Student: How does a binder grip a helical surface where greasy side chains lie between patches of opposite charge? That is the problem posed by this DUF7344 domain-containing protein from Natrialba.

The target sequence: MPGSEASNLSRETIYSLFSDRRRRYLLSRLCETRRLTVSTLAGELAERERADGGPDHLSVRREIEIALVHDHLPRLAHCRVLEYTTHDDEIVVTRTFDGESGLLDDLEVMLGTE

The starting nanobody: QVQLQESGGGLVQAGGSLRLSCAASGNLSKIFLPGWYRQAPGKERELVASIFPPVRIKYADSVKGRFTISRDNAKNTVYLQMNSLKPEDTAVYYCAALDFTDDDDDGGGFIPELYWGQGTQVTVSS

Predicted complex (target, then binder):
């Protein structure tokens, strides 16, 4: 069996990736730009959630950063949607879902063959 | 709520060219994966071309070198330039787009799905 292989994500896994509002926003932003920092994403999410009637506290931004670093980024990286690395004391997120055998290929196969 | 409208189909002689357009409107998310699909009589629908900015482009093997997909983000329009057309290119061509970004609905029941246009007929005569 090949060592590292491109995964064909199951329909259930794909739906799970899209089940979280913050993950959908992160994917949207990575479609517009290939690279972003966690600091930028957390700030944008906090402002977006404030505009939707959410709380206006600095603790919300920190909570979002924690969720990105400890939940969302590892989950998305495991599914080969993105990579993230530390550079100059920042976490830089880079999309990989538009590569060969990435999420976009899986979506086209899953949805386009129906 | 994405709405897609194709135009540019018609009758053309073999060797000719057509340019299809797909205008997207409605509550567009920031992310969609536009593509062109086609279905000939008696055949299954197949992907012809898809584009994800800035440079991810896929083509069916049967159209490589003859068709070119492009996108105008300012107009929310996707184009398919079809050159050196052959009778086997005769089909109904559909524009489709995947919407998988955040929307007004609060996450419950969100499912990635393709939104389809109504189709435009391309007929290539010999």
């Amino acid at each position: 069996m090949p060592g590292s292989e491109a995964s064909n994500l199951s329909r259930e896994t794909i739906y799970s990736l899209f089940s979280d509002r913050r993950r959908r926003y992160l994917l949207s932003r990575l479609c517009e730009t290939r690279r972003l920092t966690v600091s930028t994403l957390a700030g944008e999410l906090a402002e977006r959630e404030r505009a939707d009637g959410g709380p206006d506290h600095l603790s919300v931004r920190r909570e979002i950063e924690i969720a990105l670093v400890h939940d969302h980024l590892p989950r998305l990286a495991h599914c080969r949607v993105l990579e993230y690395t530390t550079h100059d004391d920042e976490i830089v997120v880079t999309r990989t879902f538009d590569g060969e055998s990435g999420l976009l290929d899986d979506l086209e196969v899953m949805l386009g063959t129906e | 709520q994405v709405q897609l409208q194709e135009s540019g189909g018609g009758l053309v002689q073999a060797g000719g060219s057509l340019r299809l357009s797909c205008a997207a409107s409605g509550n567009l998310s920031k992310i969609f994966l536009p593509g062109w699909y086609r279905q000939a009589p008696g055949k299954e629908r197949e992907l012809v071309a898809s584009i994800f900015p800035p440079v991810r482009i896929k083509y069916a093997d049967s159209v490589k070198g003859r068709f070119t997909i492009s996108r105008d983000n300012a107009k929310n329009t996707v184009y398919l330039q079809m050159n050196s057309l052959k009778p086997e290119d005769t089909a109904v061509y559909y524009c489709a787009a995947l919407d998988f970004t955040d929307d007004d609905d609060d996450g419950g029941g969100f499912i990635p799905e393709l939104y389809w246009g109504q189709g435009t007929q391309v007929t290539v005569s010999s």

Tutor: It has to cover the greasy part while giving nearby charges suitable partners. Every structure and binding effect here is a computed prediction, not a laboratory measurement. Numbering runs sequentially along each chain, and each step is compared with the parent sequence, the best design so far.

Student: Binder L33, in CDR1, rests on target L104 and E108. Is L33H expected to keep, gain or lose binding?

Tutor: Likely to lose a great deal, and no reliable pose emerges. A polar ring probably suits the target's leucine poorly.

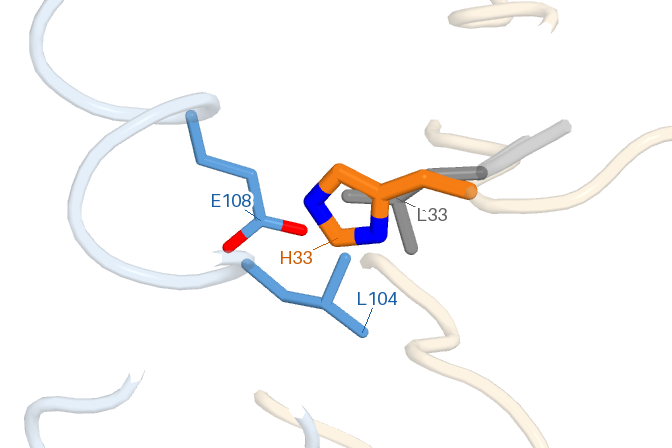
L33H overlaid on the parent pose near target L104 and E108, with the old side chain gray, the new one orange and target residues blue. Dashes in these pictures mark polar contacts in a single prediction; the description keeps to bonds found in a majority of the models.

Student: Binder K30 grazes target E32, while R56 in CDR2 lies against target D98 and L104 and forms salt bridges with D105 and E108. Does predicted binding go down after K30P+R56I?

Tutor: Yes, sharply, with no dependable pose. Isoleucine cannot pair with acids and proline restricts the loop, so either could be responsible.

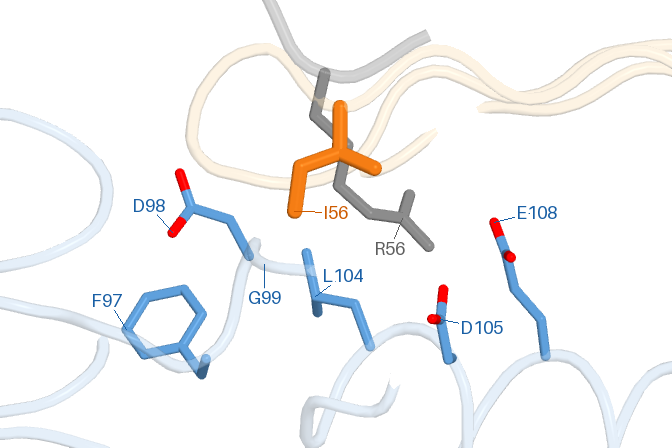
R56I overlaid on the parent pose near target D98, L104, D105 and E108.

Student: Binder F52 contacts target C31, F97, D98 and L104, and F100 in CDR3 contacts target F18 and L27. Does F52D+R56N+F100W reduce affinity?

Tutor: Yes, predicted affinity falls steeply and the pose is uncertain. Adding an acid and removing a base beside an acidic patch may hurt, as may the larger ring.

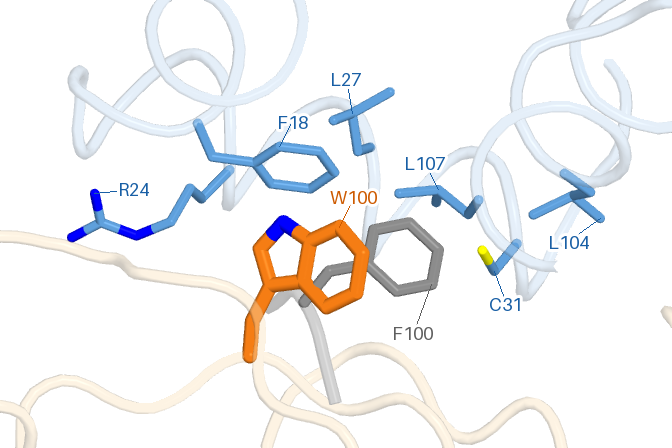
F100W overlaid on the parent pose near target F18, R24 and L27.

Student: Binder I31 has no steady contact, and F110 lies on target F18 and R24. Tighter or looser after I31H+L33Q+F110Y?

Tutor: Much looser in the model, with no trustworthy pose. Glutamine again puts polarity beside target L104, though its effect is not isolated.

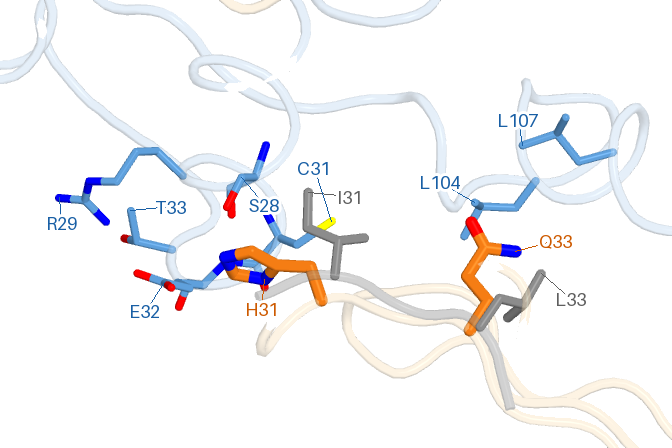
L33Q and I31H overlaid on the parent pose near target C31, E32, L104 and L107.

Student: Should I prioritize K30M, at the lysine that grazes target E32?

Tutor: No, predicted binding falls and the pose is unresolved. So light a contact explains little, although a positive charge may help near that glutamate.

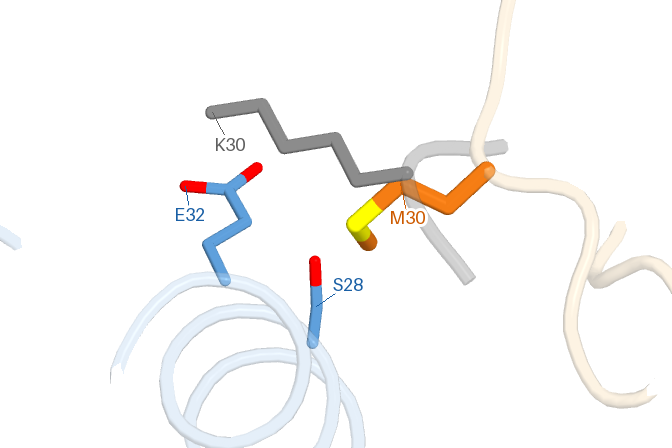
K30M overlaid on the parent pose near target S28 and E32.

Student: Binder T101 touches target S28. Changing it along with the uncontacted I31 and the salt-bridging R56 gives I31P+R56L+T101S. What is the verdict?

Tutor: Far looser, by prediction, with no settled pose. Losing the arginine's salt bridges is a plausible cause, but so is a proline in CDR1.

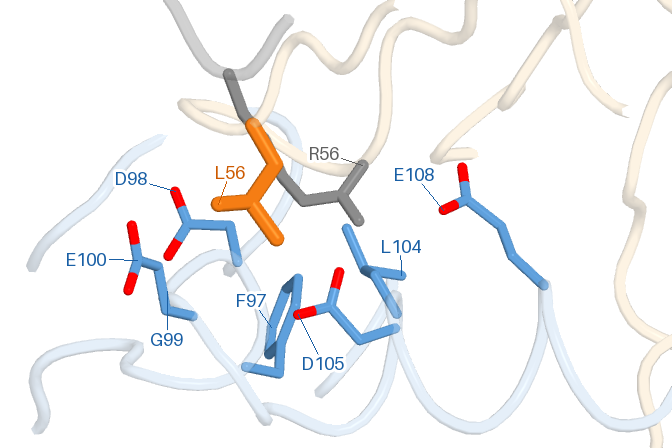
R56L overlaid on the parent pose near target D98, L104, D105 and E108.

Student: Binder F100 sits on target F18 and L27. Is F100P expected to keep, gain or lose binding?

Tutor: Likely to gain, and it becomes the parent sequence. Proline contacts target F18 and S28, and its backbone hydrogen-bonds to target R24. Binder S29 and K30 gain backbone hydrogen bonds to target E32 and S28 respectively, and binder F32 reaches target F18, although binder D102 loses its salt bridge to target R48. The smaller, rigid residue may let CDR1 settle closer.

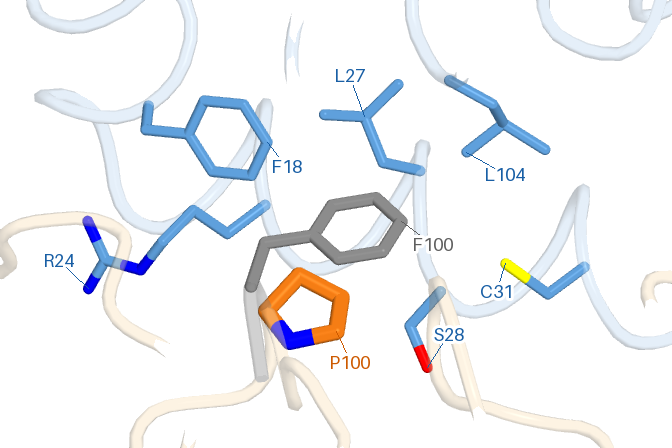
F100P with target F18, R24, L27 and S28.

Student: Binder P54 skims target R95, and binder D105 forms a salt bridge with target R21. Does predicted binding drop after P54G+D105N?

Tutor: Yes, a long way, leaving no reliable pose. Asparagine gives up the charge pair and glycine may slacken CDR2; their shares are unknown.

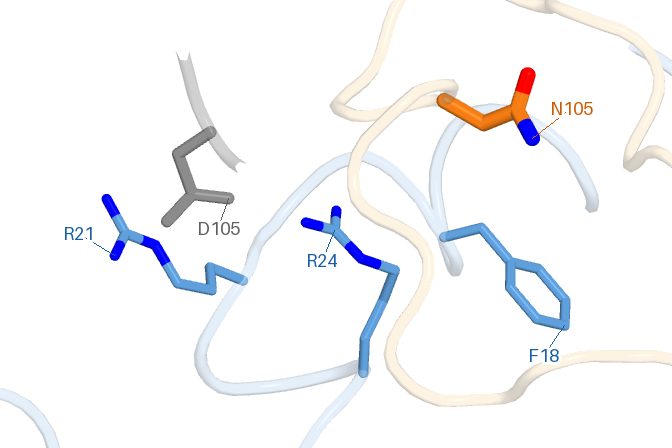
D105N overlaid on the parent pose near target F18, R21 and R24.

Student: Binder F110 covers target F18 and R24, and binder L114 meets target L111. Does F110I+L114V reduce affinity?

Tutor: Yes, modelled affinity decreases. Valine still reaches target L111, but isoleucine leaves F18 and R24 and merely brushes Y15. Binder S29 also loses its hydrogen bond. New framework contacts apparently fail to compensate.

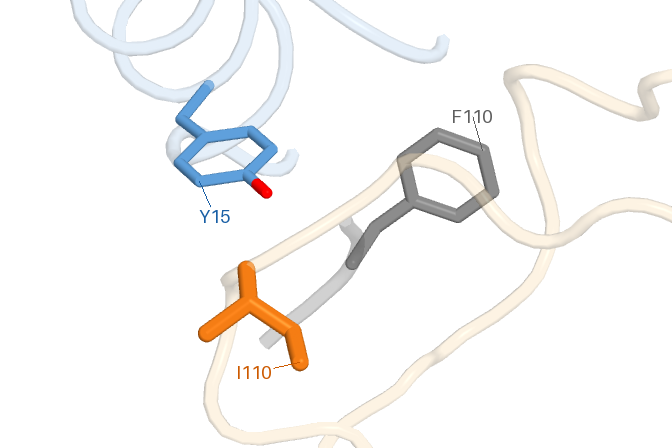
F110I near target Y15, with the old binder overlaid on the new pose.

Student: Tighter or looser with F110E, at that same site on target F18 and R24?

Tutor: Predicted to be much looser, with no credible pose. Glutamate could in principle pair with the arginine, but it probably makes a poor cover for the phenylalanine.

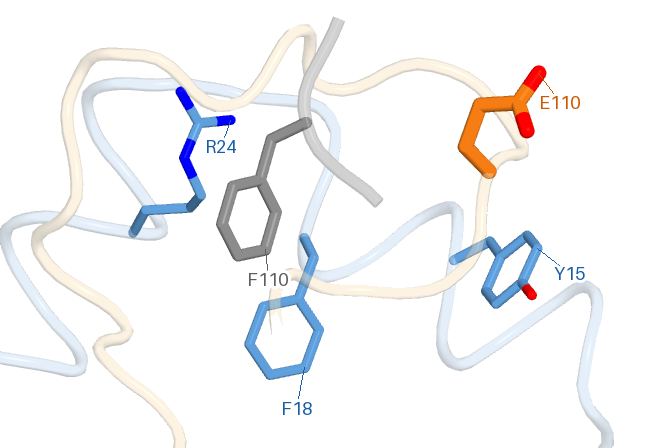
F110E overlaid on the parent pose near target Y15, F18 and R24.

Student: Binder L33 now touches target L104, L107 and E108, S50 hydrogen-bonds to target E108, and P54 skims target R95. Should I prioritize L33Y+S50D+P54T?

Tutor: No, computed binding falls heavily and the pose is uncertain. Aspartate may repel target E108, and tyrosine may crowd the leucines.

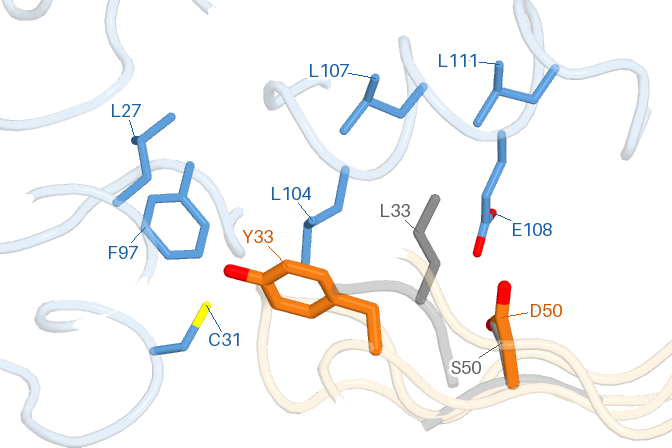
L33Y and S50D overlaid on the parent pose near target L104, L107 and E108.

Student: Binder K30 touches target E32 and bonds through its backbone to S28, while binder P112 rests on target Y15 and F18. What is the verdict on K30R+P112L?

Tutor: Tighter in the prediction, so both enter the parent sequence. Arginine forms a salt bridge with target E32, despite the like charge of target R29 nearby. Leucine keeps Y15 and F18 and adds target L107, M110 and L111. Charge pairing and fuller hydrophobic cover could both contribute.

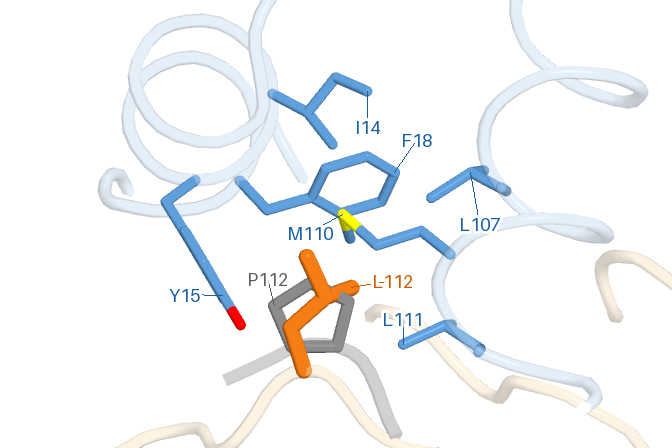
P112L with target Y15, F18, L107, M110 and L111.

Student: Binder P100 contacts target F18, R24 and S28, with a backbone hydrogen bond to R24. Is the reversal P100F expected to keep, gain or lose binding?

Tutor: Likely to lose a lot. The pose shifts, phenylalanine retains only target F18, and binder S29 loses its bond to target E32. This supports the idea that proline helps seat the neighboring loop.

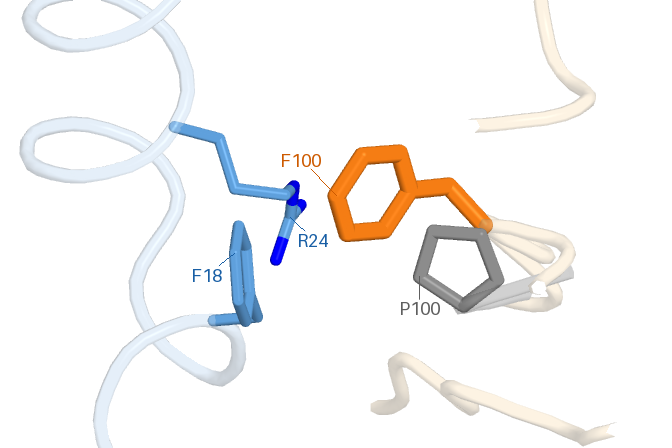
P100F near target F18 and R24, with the old binder overlaid on the new pose.

Student: Binder F32 nestles among target F18, L27, C31, F97, L104 and L107, and T101 touches target Y25. Does predicted binding go down after F32W+T101I?

Tutor: Yes, it does. Tryptophan keeps those partners except F97, while isoleucine only grazes target S28. The pose moves and binder S29 loses its bond, perhaps because the larger ring fits less well.

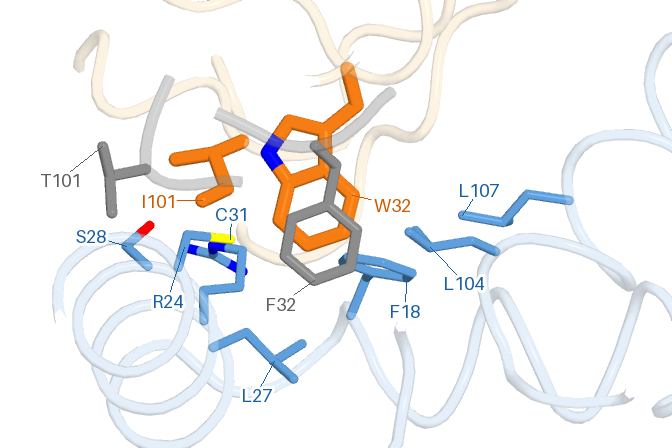
F32W and T101I with target F18, L27, S28, C31, L104 and L107.

Student: Binder I31 now brushes target C31, F52 contacts target C31, R95, F97, D98 and L104, and V55 has no steady partner. Does I31M+F52H+V55H reduce affinity?

Tutor: No, predicted affinity increases, and all three join the parent sequence. Methionine still only brushes C31, H52 keeps just F97 and L104, and H55 has no steady partner either. Binder L98 regains a contact with target L107, but the contacts do not really explain the gain.

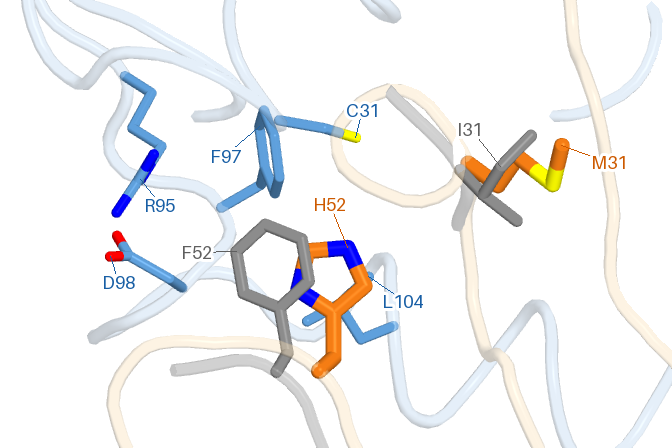
F52H and I31M with target C31, F97 and L104.

Student: Binder F110 still lies on target F18 and R24. Tighter or looser after F110M?

Tutor: Looser, as modelled. Methionine reaches both, but binder P100 loses packing against target R24, and binder D103 against target R21. A flat, rigid ring may organize this region better than a flexible chain.

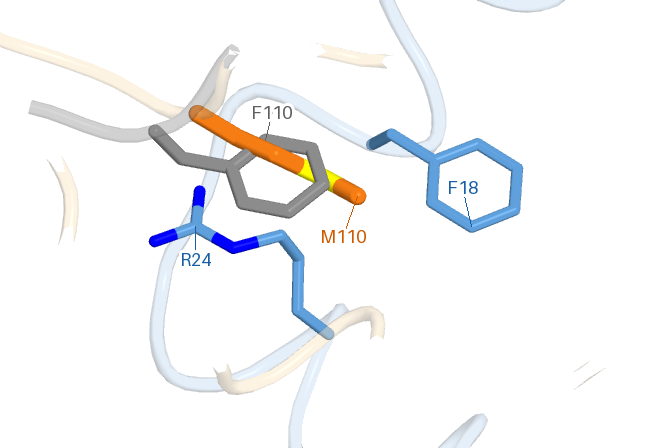
F110M with target F18 and R24.

Student: Binder R30 pairs with target E32, and F32 occupies the hydrophobic patch around target L27 and L104. Should I prioritize R30P+F32S?

Tutor: No, predicted binding drops greatly, with no dependable pose. The pair removes both a salt bridge and a central hydrophobic side chain, and either loss could matter.

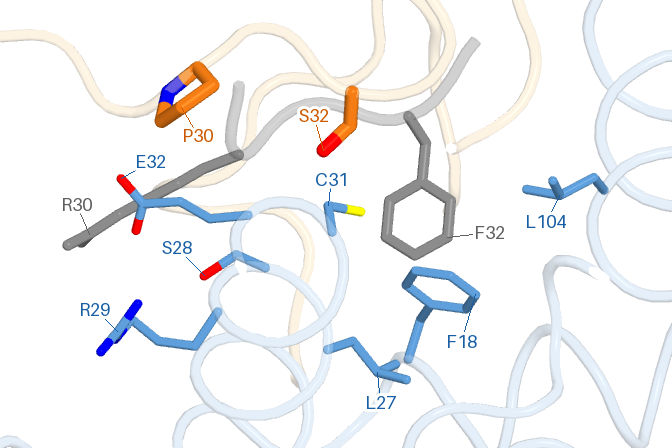
F32S and R30P overlaid on the parent pose near target F18, L27, E32 and L104.

Student: Binder L33 touches target L104, L107 and E108, while T101 touches target Y25 and bonds through its backbone to R48. What is the verdict on L33I+T101W?

Tutor: Much looser, by prediction. Isoleucine keeps the two leucines but loses E108. Tryptophan spreads over target R21, Y25, L45, R48 and E49 and hydrogen-bonds to D52. However, the pose shifts, binder S29 loses its bond and binder F32 leaves target F97. The new contacts may come at the expense of the central fit.

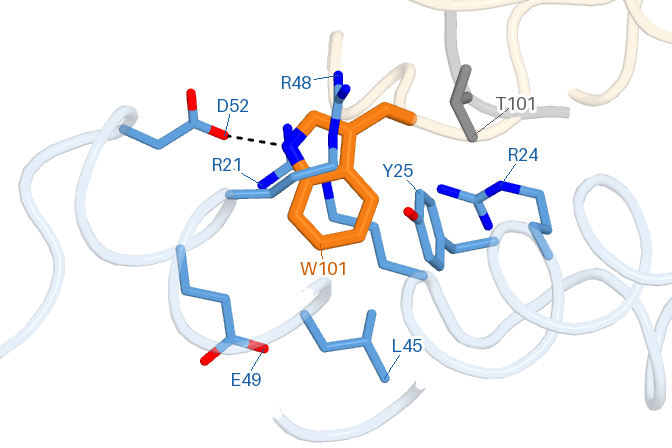
T101W with target R21, Y25, L45, R48, E49 and D52.

Student: Binder S50 hydrogen-bonds to target E108, H52 touches target F97 and L104, and R56 pairs with target D105 and E108. Is S50D+H52N+R56H expected to keep, gain or lose binding?

Tutor: Likely to lose heavily, with no reliable pose. CDR2 gains an acid and loses a dependable positive charge, which probably suits this acidic patch badly.

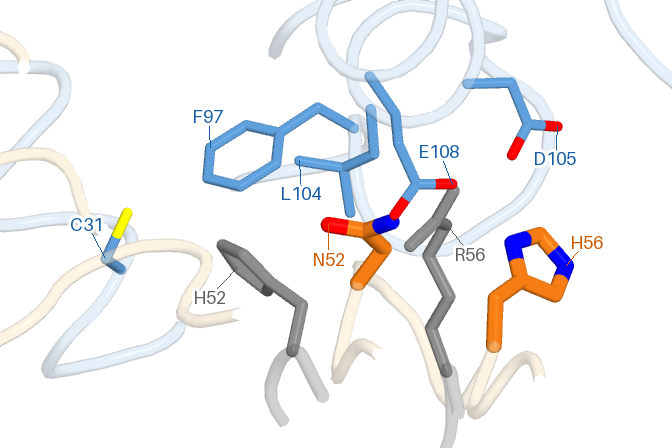
R56H and H52N overlaid on the parent pose near target F97, L104, D105 and E108.

Student: Which design comes out best overall?

Tutor: The one carrying K30R+I31M+F52H+V55H+F100P+P112L. It is predicted to bind far better than the start, and its modelled interface is confident.

Its sequence: QVQLQESGGGLVQAGGSLRLSCAASGNLSRMFLPGWYRQAPGKERELVASIHPPHRIKYADSVKGRFTISRDNAKNTVYLQMNSLKPEDTAVYYCAALDPTDDDDDGGGFILELYWGQGTQVTVSS

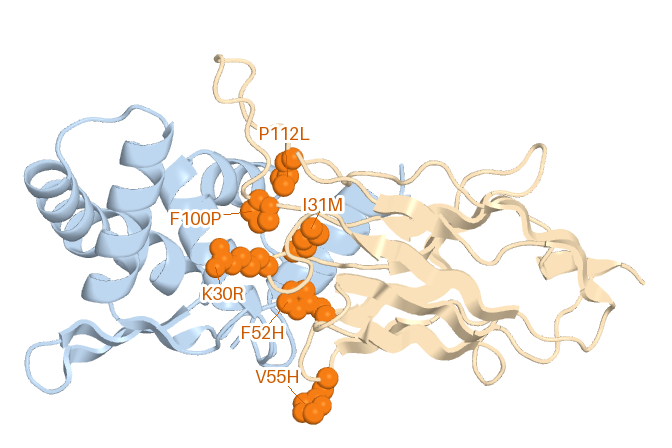
The whole final complex, with the target pale blue, the binder pale orange and side chains that differ from the start as orange spheres.

Student: So what does this target want from a binder?

Tutor: The predictions favor hydrophobic cover over target F18, L27, L104, L107 and L111, supplied by binder F32, L33, L98, F110, L112 and L114. Single replacements give the clearest support for proline at binder position 100, phenylalanine at 110 and leucine over histidine at 33.

Around that core, they favor complementary polar groups: binder R30 for target E32, binder S50, R56 and K58 for the acidic patch at target D105 and E108, and binder D103 for target R21 and R24. These preferences, like that for L112, rest mostly on contacts and combined replacements.

They argue against polar side chains at binder 32 and 33, an acid at 50 or 110, and removing the positive charge at 30 or 56, again partly on combined evidence. They also discourage extra bulk at 32, 100 or 101 that disturbs the seating of CDR1, however many new contacts it offers.